# Reading a minibinder interface on sulfite reductase subunit gamma

The starting design is a 74-residue minibinder that lays two helices against a bacterial protein, sulfite reductase subunit gamma. Every structure and binding outcome here is a computed prediction, with no measurement behind it.

Target sequence: MKAQTLNVGSLTGDEGYLLDPTDWNESIAETFAAEENIVLGEEHWRVIRFVREWYNEHGVAPSSRDAVIFMKNSGAPRNRLFELFPYGYVQQVCKISGMKKPRSWSTG

Starting binder: HLTEEQKKVVEELFDITTDGQQIVAEMMHTVQKKIEAAEGDEEDRAVLRRMYAALEATMKALVKIMTTLEKIEQ

In silico complex, binder last:
Amino acid sequence: MKAQTLNVGSLTGDEGYLLDPTDWNESIAETFAAEENIVLGEEHWRVIRFVREWYNEHGVAPSSRDAVIFMKNSGAPRNRLFELFPYGYVQQVCKISGMKKPRSWSTG
Amino acid sequence: HLTEEQKKVVEELFDITTDGQQIVAEMMHTVQKKIEAAEGDEEDRAVLRRMYAALEATMKALVKIMTTLEKIEQ
């Protein structure tokens, strides 16, 4: 079965964040990761699933501190998060995981 | 070995260091995008590259602080 081409641009706002987290799927995640020059591996998907599960349970995205603690609890050094996502939690993890842009970084 | 108060301080230092890493990573991302989009002369790009290098050095320091805190936690 051929993958269907998605017009992800119609689902995003300025800066490329998903407008509605419920529109997210793994194909969208791979599209966003490719835009960031990241190839999603097993460790990346663990972080993404952590963020999605947290959102489903709490109704908000986890903090960068929550993500770093997740890394530690999974047996990795805390620095591993920035090795997987070099430009960090907000710009890469949240975007790829289909979260709205965090309000604390938005000025508009 | 750590007292409860010392554990609380170490947790606060983890948080402060993580916040610093996020801020520096955001700045590196912004500067990199400006380098990629620059239509100015090479001097302007060289300034941006020097800024990026300074941010990388700052991130290296934060990485070392994080590693040190993890040793203290152990």
């Amino acid at each position: 079965m051929k993958a269907q081409t998605l017009n992800v641009g119609s689902l995003t706002g300025d800066e490329g964040y998903l407008l509605d987290p419920t529109d997210w799927n793994e194909s969208i995640a791979e599209t966003f990761a490719a835009e960031e020059n990241i190839v999603l591996g097993e460790e990346h998907w663990r972080v993404i699933r952590f963020v999605r599960e947290w959102y489903n349970e709490h109704g908000v995205a986890p903090s960068s501190r929550d993500a770093v603690i997740f890394m530690k609890n999974s047996g990795a050094p805390r620095n591993r998060l920035f090795e997987l996502f070099p430009y960090g939690y907000v710009q890469q993890v949240c975007k790829i995981s289909g979260m709205k842009k965090p309000r604390s970084w938005s000025t508009g | 070995h750590l007292t409860e108060e010392q554990k609380k301080v170490v947790e606060e230092l983890f948080d402060i260091t993580t916040d610093g890493q996020q801020i520096v990573a955001e700045m590196m991302h912004t500067v990199q995008k400006k380098i990629e989009a620059a239509e100015g002369d090479e001097e302007d790009r060289a300034v941006l590259r020097r800024m990026y290098a300074a941010l990388e050095a700052t991130m290296k320091a934060l990485v070392k602080i994080m590693t040190t805190l993890e040793k203290i936690e152990q």

Along the binder's first helix, F14 rests against target R78, D15 and D19 form salt bridges with target R65, and T18 meets target V68. Binder Q21 hydrogen-bonds to target N79, and binder Q22 to the backbone of target Y89. Farther along, the binder's A25, M28, H29 and Q32 gather around Y87, in a target loop.

On the second helix, Y52 also reaches target Y87, while V63, M66 and T67 surround target N79. Binder E70 and E73 both pair with target R78, and E73 with target K72 as well. Each trial mutates the best design so far, called the incumbent, and is judged against it.

## Trial 1: M59→V

With M59→V, predicted binding weakens sharply. Binder M59, on the second helix, only grazes target F82, yet the valine variant cannot be placed reliably on the target. So slight a contact does not explain the loss, though a short, branched valine may support the helix less well.

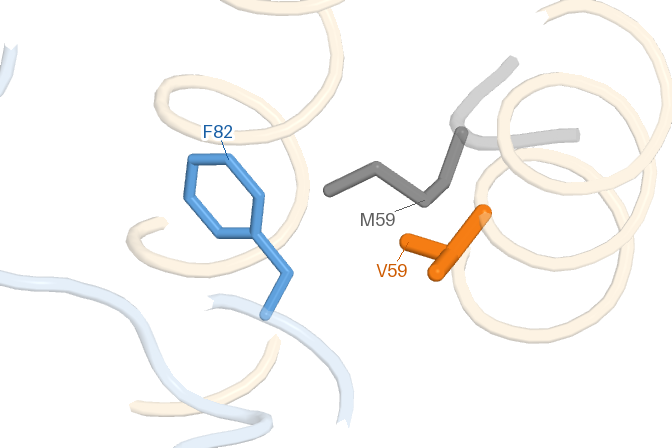
M59→V beside target F82, with the old side chain in gray, the new one in orange and target residues in blue. These views use one predicted model apiece and draw its polar contacts as dashes; the text goes by what most predictions agree on, which may be fewer bonds.

## Trial 2: V63→N

Versus the incumbent, V63→N is predicted to bind far worse. Valine lies against target N79 and hydrogen-bonds to it through the binder backbone. Asparagine still makes a hydrogen bond there but gives up the packing. Binder M66 and T67 also lose their hold on N79, and binder A25 leaves target F82, suggesting that a nonpolar side chain at 63 helps seat the whole patch.

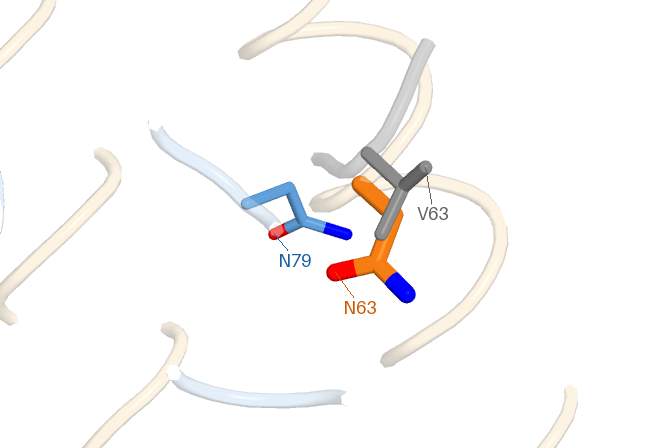
V63→N beside target N79.

## Trial 3: F14→Y

With F14→Y, the design likely ranks below the incumbent as a binder. Either ring rests against target R78, but with tyrosine the salt bridges from binder E70 and E73 to that arginine disappear, as does the packing of binder Q22 against target Y89. The added hydroxyl may disturb how the arginine sits.

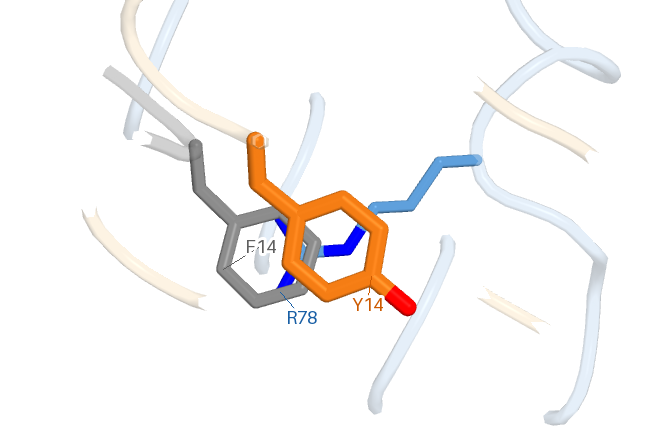
F14→Y beside target R78.

## Trial 4: M28→L + E70→R

Once M28→L + E70→R is made, the modelled interaction is severely undermined. Binder M28 contacts target Y87, and binder E70 holds target R78 through packing, a salt bridge and a hydrogen bond to its backbone. The variant has no dependable docked arrangement. Repulsion between arginines is a plausible cause, but the leucine's effect cannot be separated out.

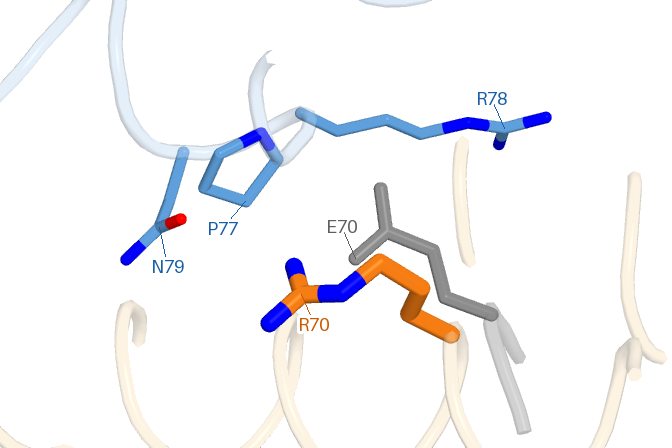
E70→R with target P77, R78 and N79.

## Trial 5: E26→V + E73→L

With E26→V + E73→L, binding is expected to weaken greatly. Binder E26 leans on target Q91, and binder E73 pairs with target K72 and R78. With both acids replaced by hydrocarbon, no clear binding mode emerges. Lost charge pairing could contribute, as could valine's poor fit to a helix.

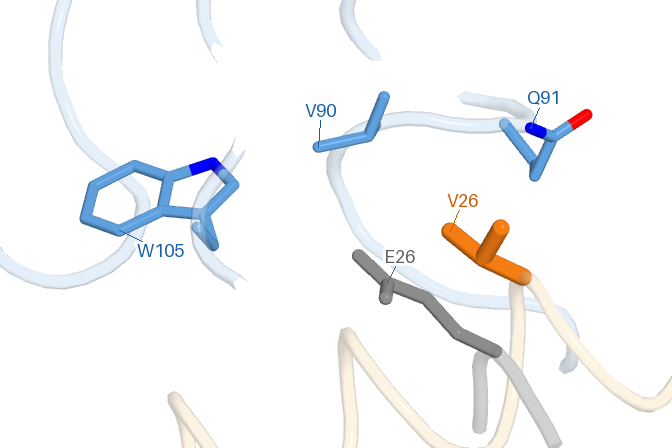
E26→V with target V90, Q91 and W105.

## Trial 6: Y52→H + E70→H

Versus the incumbent, Y52→H + E70→H binds far worse in the prediction. Binder Y52 both touches and hydrogen-bonds to target Y87, while binder E70 grips target R78. The variant's position on the target is uncertain. Histidine is shorter than tyrosine and lacks glutamate's negative charge, so either site could be responsible.

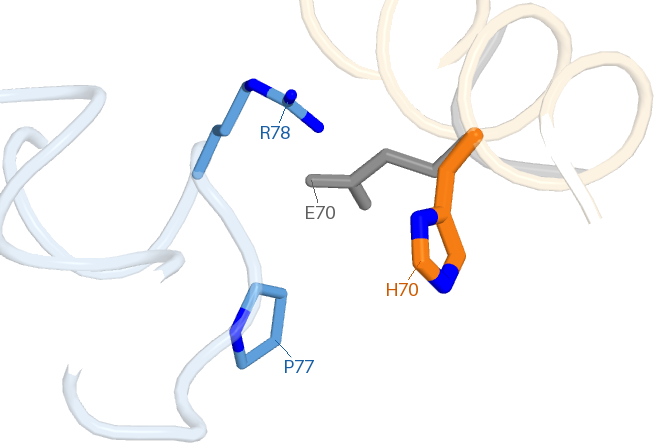
E70→H near target P77 and R78, with the variant overlaid on the earlier design's pose.

## Trial 7: E26→R + E73→D

With E26→R + E73→D, the design likely ranks far below the incumbent in predicted binding. Binder position 26 trades target Q91 for W105, and the shorter acid at 73 keeps its bridge to target R78 but not K72. Binder D15 and Q22 stop packing against target R65 and V90, respectively, and binder V63 loses its backbone bond to target N79. Such scattered losses suggest a poorer fit along both helices.

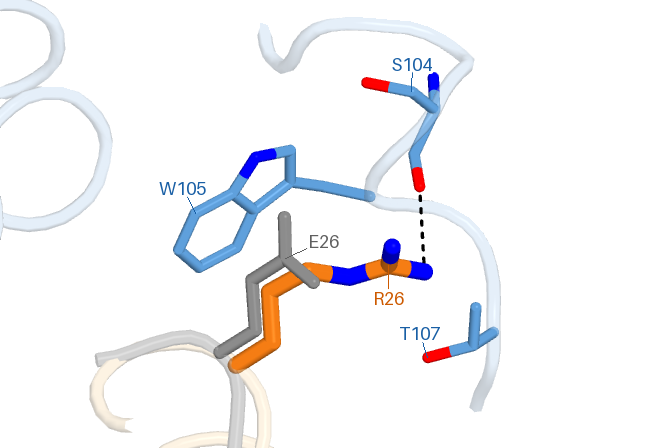
E26→R near target S104, W105 and T107, with the old binder overlaid on the new pose.

## Trial 8: Q21→W + E26→M

Once Q21→W + E26→M is made, the computed interaction is much weaker. Binder Q21 bonds to target N79 and nestles against target F82, while binder E26 meets target Q91. The variant yields no trustworthy complex. Tryptophan may be too bulky for the glutamine's place, although the methionine could share the blame.

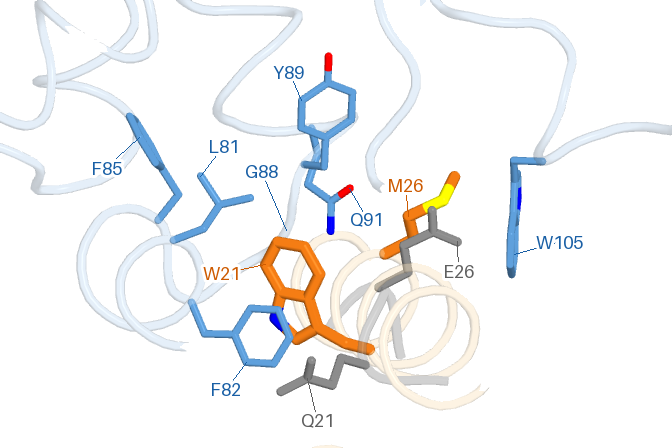
Q21→W + E26→M among target residues including F82, Y89, Q91 and W105.

## Trial 9: H29→W + V63→F

With H29→W + V63→F, predicted binding improves. Tryptophan keeps histidine's packing against target Y87 and Q91, though not its hydrogen bond to target E36. Phenylalanine preserves valine's contacts with target N79 and extends to target F82 and E83. The larger rings plausibly bury more surface, but neither can be credited alone. Both mutations are carried forward in the new incumbent.

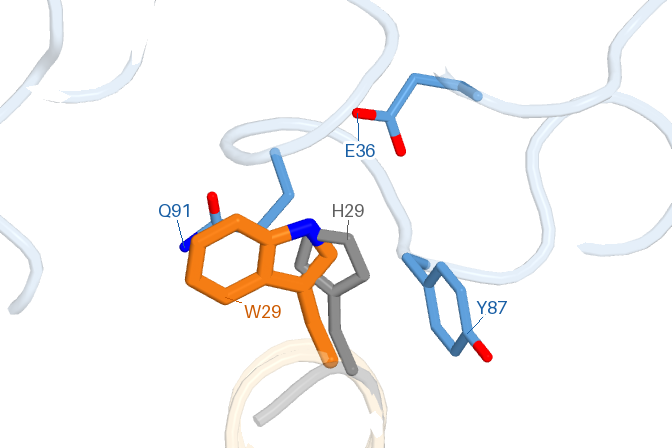
H29→W with target E36, Y87 and Q91.

## Trial 10: Y52→W

Versus the incumbent, Y52→W is predicted to bind about equally well. Tyrosine's packing and hydrogen bond with target Y87 give way to a glancing touch. Those contacts appear dispensable here, perhaps because the binder's first helix already covers that ring. The incumbent keeps Y52.

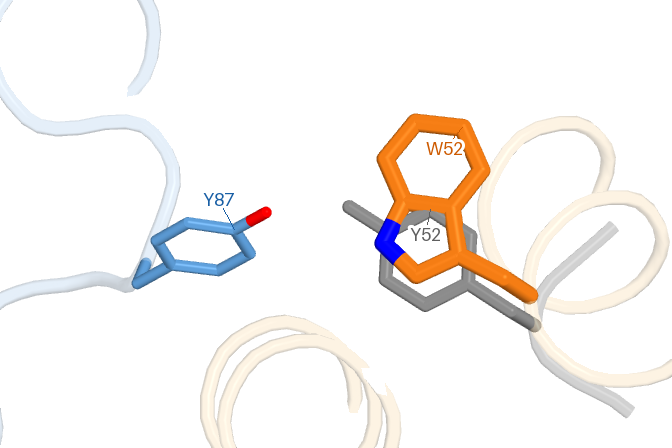
Y52→W beside target Y87.

## Trial 11: F14→W

With F14→W, the design is expected to rank far below the incumbent as a binder. Phenylalanine sits against target R78, whereas the tryptophan variant finds no convincing way to dock. Taken with the tyrosine result, this suggests little room for a larger ring.

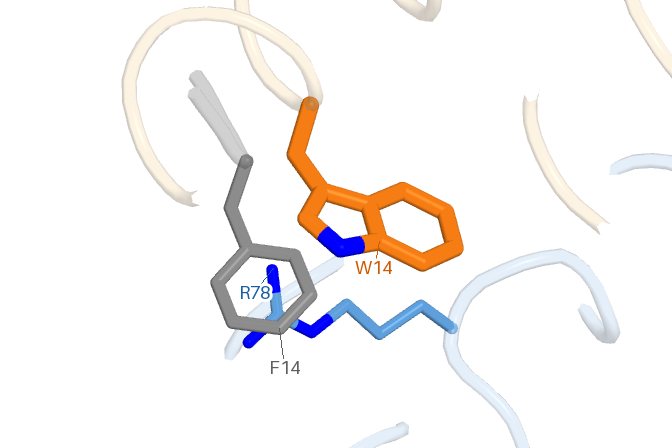
F14→W beside target R78.

## Trial 12: E73→F

Once E73→F is made, the modelled interaction stays about as strong as the incumbent's. Glutamate's salt bridge to target R78 goes, and phenylalanine makes no lasting contact in its place. This bridge, at the very end of the binder, seems to add little, possibly because binder E70 serves the same arginine. The mutation is not kept.

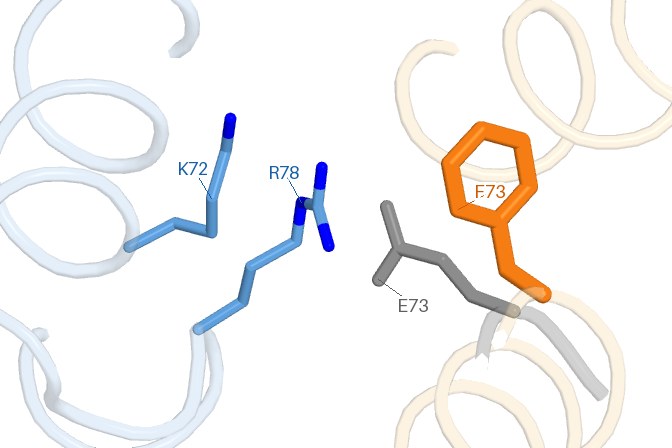
E73→F with target K72 and R78.

## Trial 13: F14→Y

With F14→Y, now alongside binder W29 and F63, predicted binding weakens. The ring still meets target R78, but binder E73 loses its bridge to that residue and binder D19 its bridge to target R65. Since the E73 bridge looks expendable, these losses may be symptoms of a poorer fit. The hydroxyl is disfavored in both backgrounds.

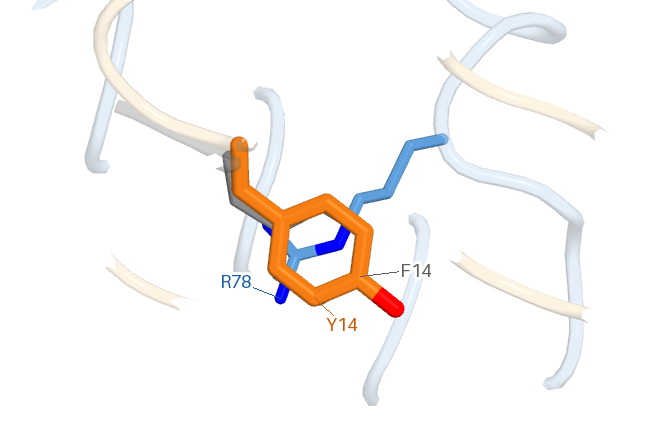
F14→Y next to target R78.

## Trial 14: M66→D

Versus the incumbent, M66→D is computed to bind far worse. Methionine lies across target R78 and N79, which the short aspartate scarcely reaches. Hydrogen bonds to N79 from binder Q21, T67 and the F63 backbone vanish too. An acid near an arginine might look attractive, but this spot seems to need a long nonpolar chain sheltering its polar neighbors.

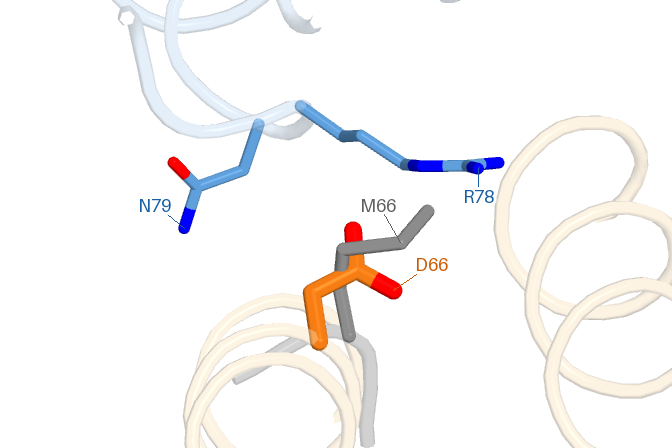
M66→D with target R78 and N79.

## Trial 15: E26→D + M66→Q

With E26→D + M66→Q, the design likely falls far below the incumbent in predicted binding. In the incumbent, E26 only skims target Y87, V90 and Q91, and aspartate gains a hydrogen bond to Q91. Glutamine at 66, however, keeps target N79 and lets go of R78. Binder E70 also loses its packing and salt bridge with R78, and binder D19 its bridge to target R65. This fits a need for methionine at 66 without isolating it.

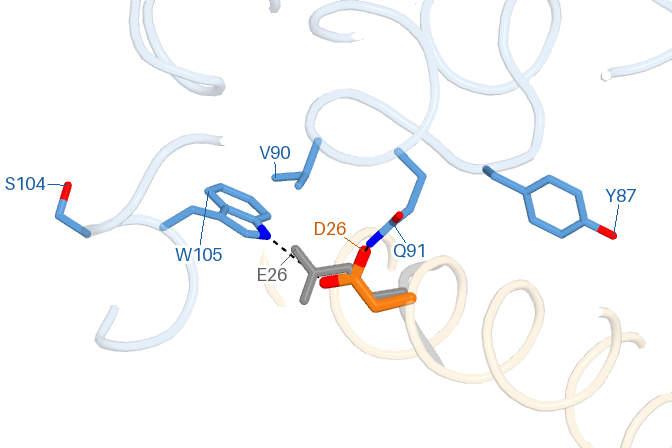
E26→D with target Y87, V90, Q91, S104 and W105.

## Trial 16: F14→E + W29→Y

Once F14→E + W29→Y is made, the predicted interaction is roughly preserved. Tyrosine at 29 covers target Y87 and Q91 as tryptophan does. Glutamate at 14 stays against target R78 and adds a salt bridge. That arginine also gains a bridge from binder D15 and a hydrogen bond from binder T18, while losing its bridges to binder E70 and E73. Binder E11 pairs with target K72. Gains on the first helix may offset losses on the second, and the incumbent stays.

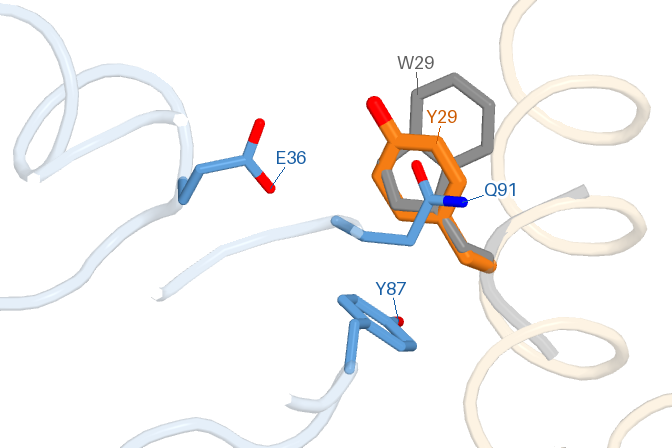
W29→Y with target E36, Y87 and Q91.

## Trial 17: D19→E

With D19→E, computed binding holds about steady. Aspartate pairs with target R65, while the longer glutamate finds no consistent partner. Binder D15 may be enough to satisfy that arginine. The incumbent retains D19.

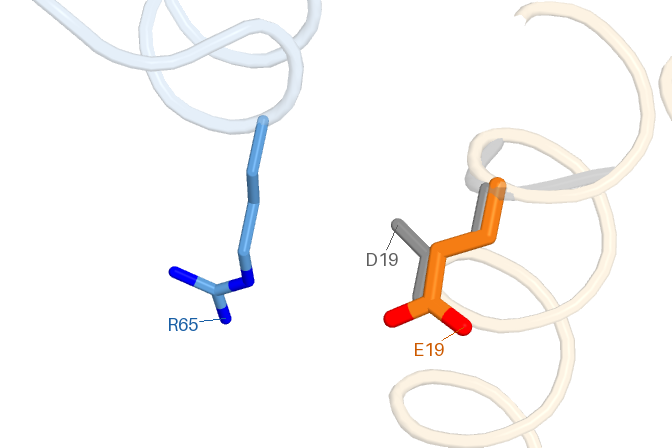
D19→E beside target R65.

## Trial 18: Q22→E

Versus the incumbent, Q22→E is predicted to bind better. Glutamine touches target Y89 and V90 and hydrogen-bonds to the Y89 backbone. Glutamate settles against target G88 and Y89 and bonds to the backbone of both Y89 and V90. A carboxylate accepts hydrogen bonds at both oxygens, which probably suits this loop's backbone NH groups. The mutation joins the incumbent.

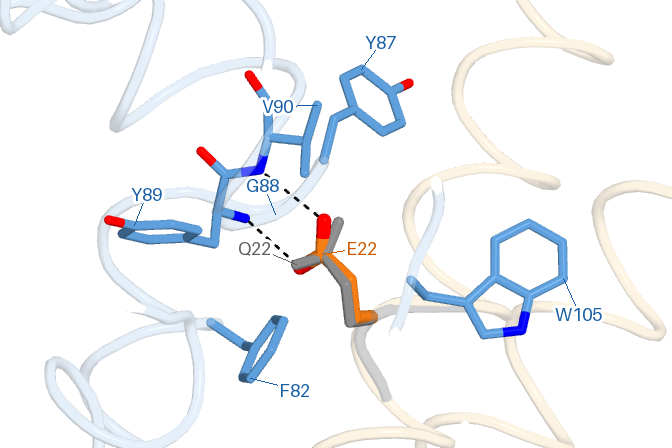
Q22→E among target residues including G88, Y89 and V90.

## Trial 19: D19→T + E70→L

With D19→T + E70→L, the design is expected to rank far below the incumbent as a binder. The acids' bridges to target R65 and R78 are gone and the binder shifts, putting threonine on target W105 and leucine on target I69. Binder F14 moves from target R78 to R65, binder D15 loses R65, and binder M28 and E56 meet target F82. Together, the two acids may help keep the helices in register.

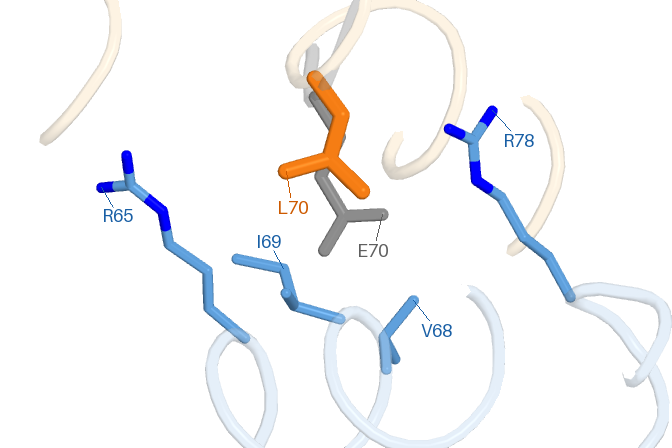
E70→L near target R65, V68, I69 and R78, with the old binder overlaid on the new pose.

## What this target wants from a binder

The best design comes from trial 18 and carries Q22→E + H29→W + V63→F. It is predicted to bind far better than the start, with a confidently modelled interface.

Final binder: HLTEEQKKVVEELFDITTDGQEIVAEMMWTVQKKIEAAEGDEEDRAVLRRMYAALEATMKALFKIMTTLEKIEQ

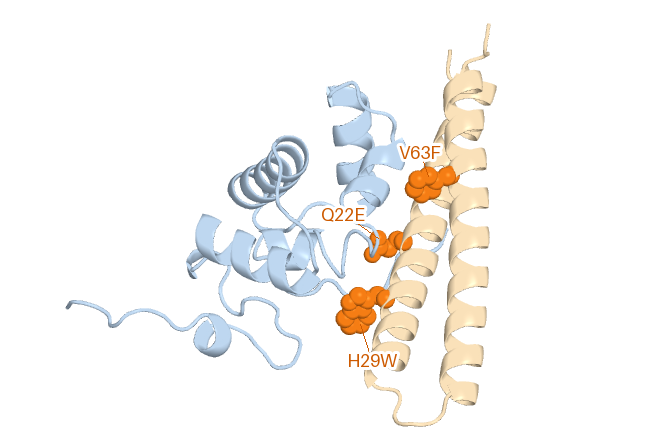
The final complex, with the target in pale blue, the binder in pale orange and side chains that differ from the start as orange spheres.

At the target loop from Y87 to Q91, the predictions favor glutamate at binder position 22 to accept backbone hydrogen bonds, and an aromatic ring at 29 over target Y87. Around target N79 and F82, they favor nonpolar packing from binder F63 and M66 beside hydrogen bonds from binder Q21 and T67. The benefit of W29 and F63 is seen only as a pair.

The target's arginines are best met with acids and close packing: binder D15 and D19 at R65, and binder E70 and F14 at R78. Every replacement of E70 fares much worse, though always alongside another mutation. Glutamate at 14 is tolerated together with Y29, and binder positions 19, 52 and 73 each accept a single substitution with little predicted change.

The predictions argue against larger rings at binder position 14, valine at 59, and polar side chains at 63 or 66. Paired mutations also suggest avoiding extra bulk at 21 and keeping the acid at 70.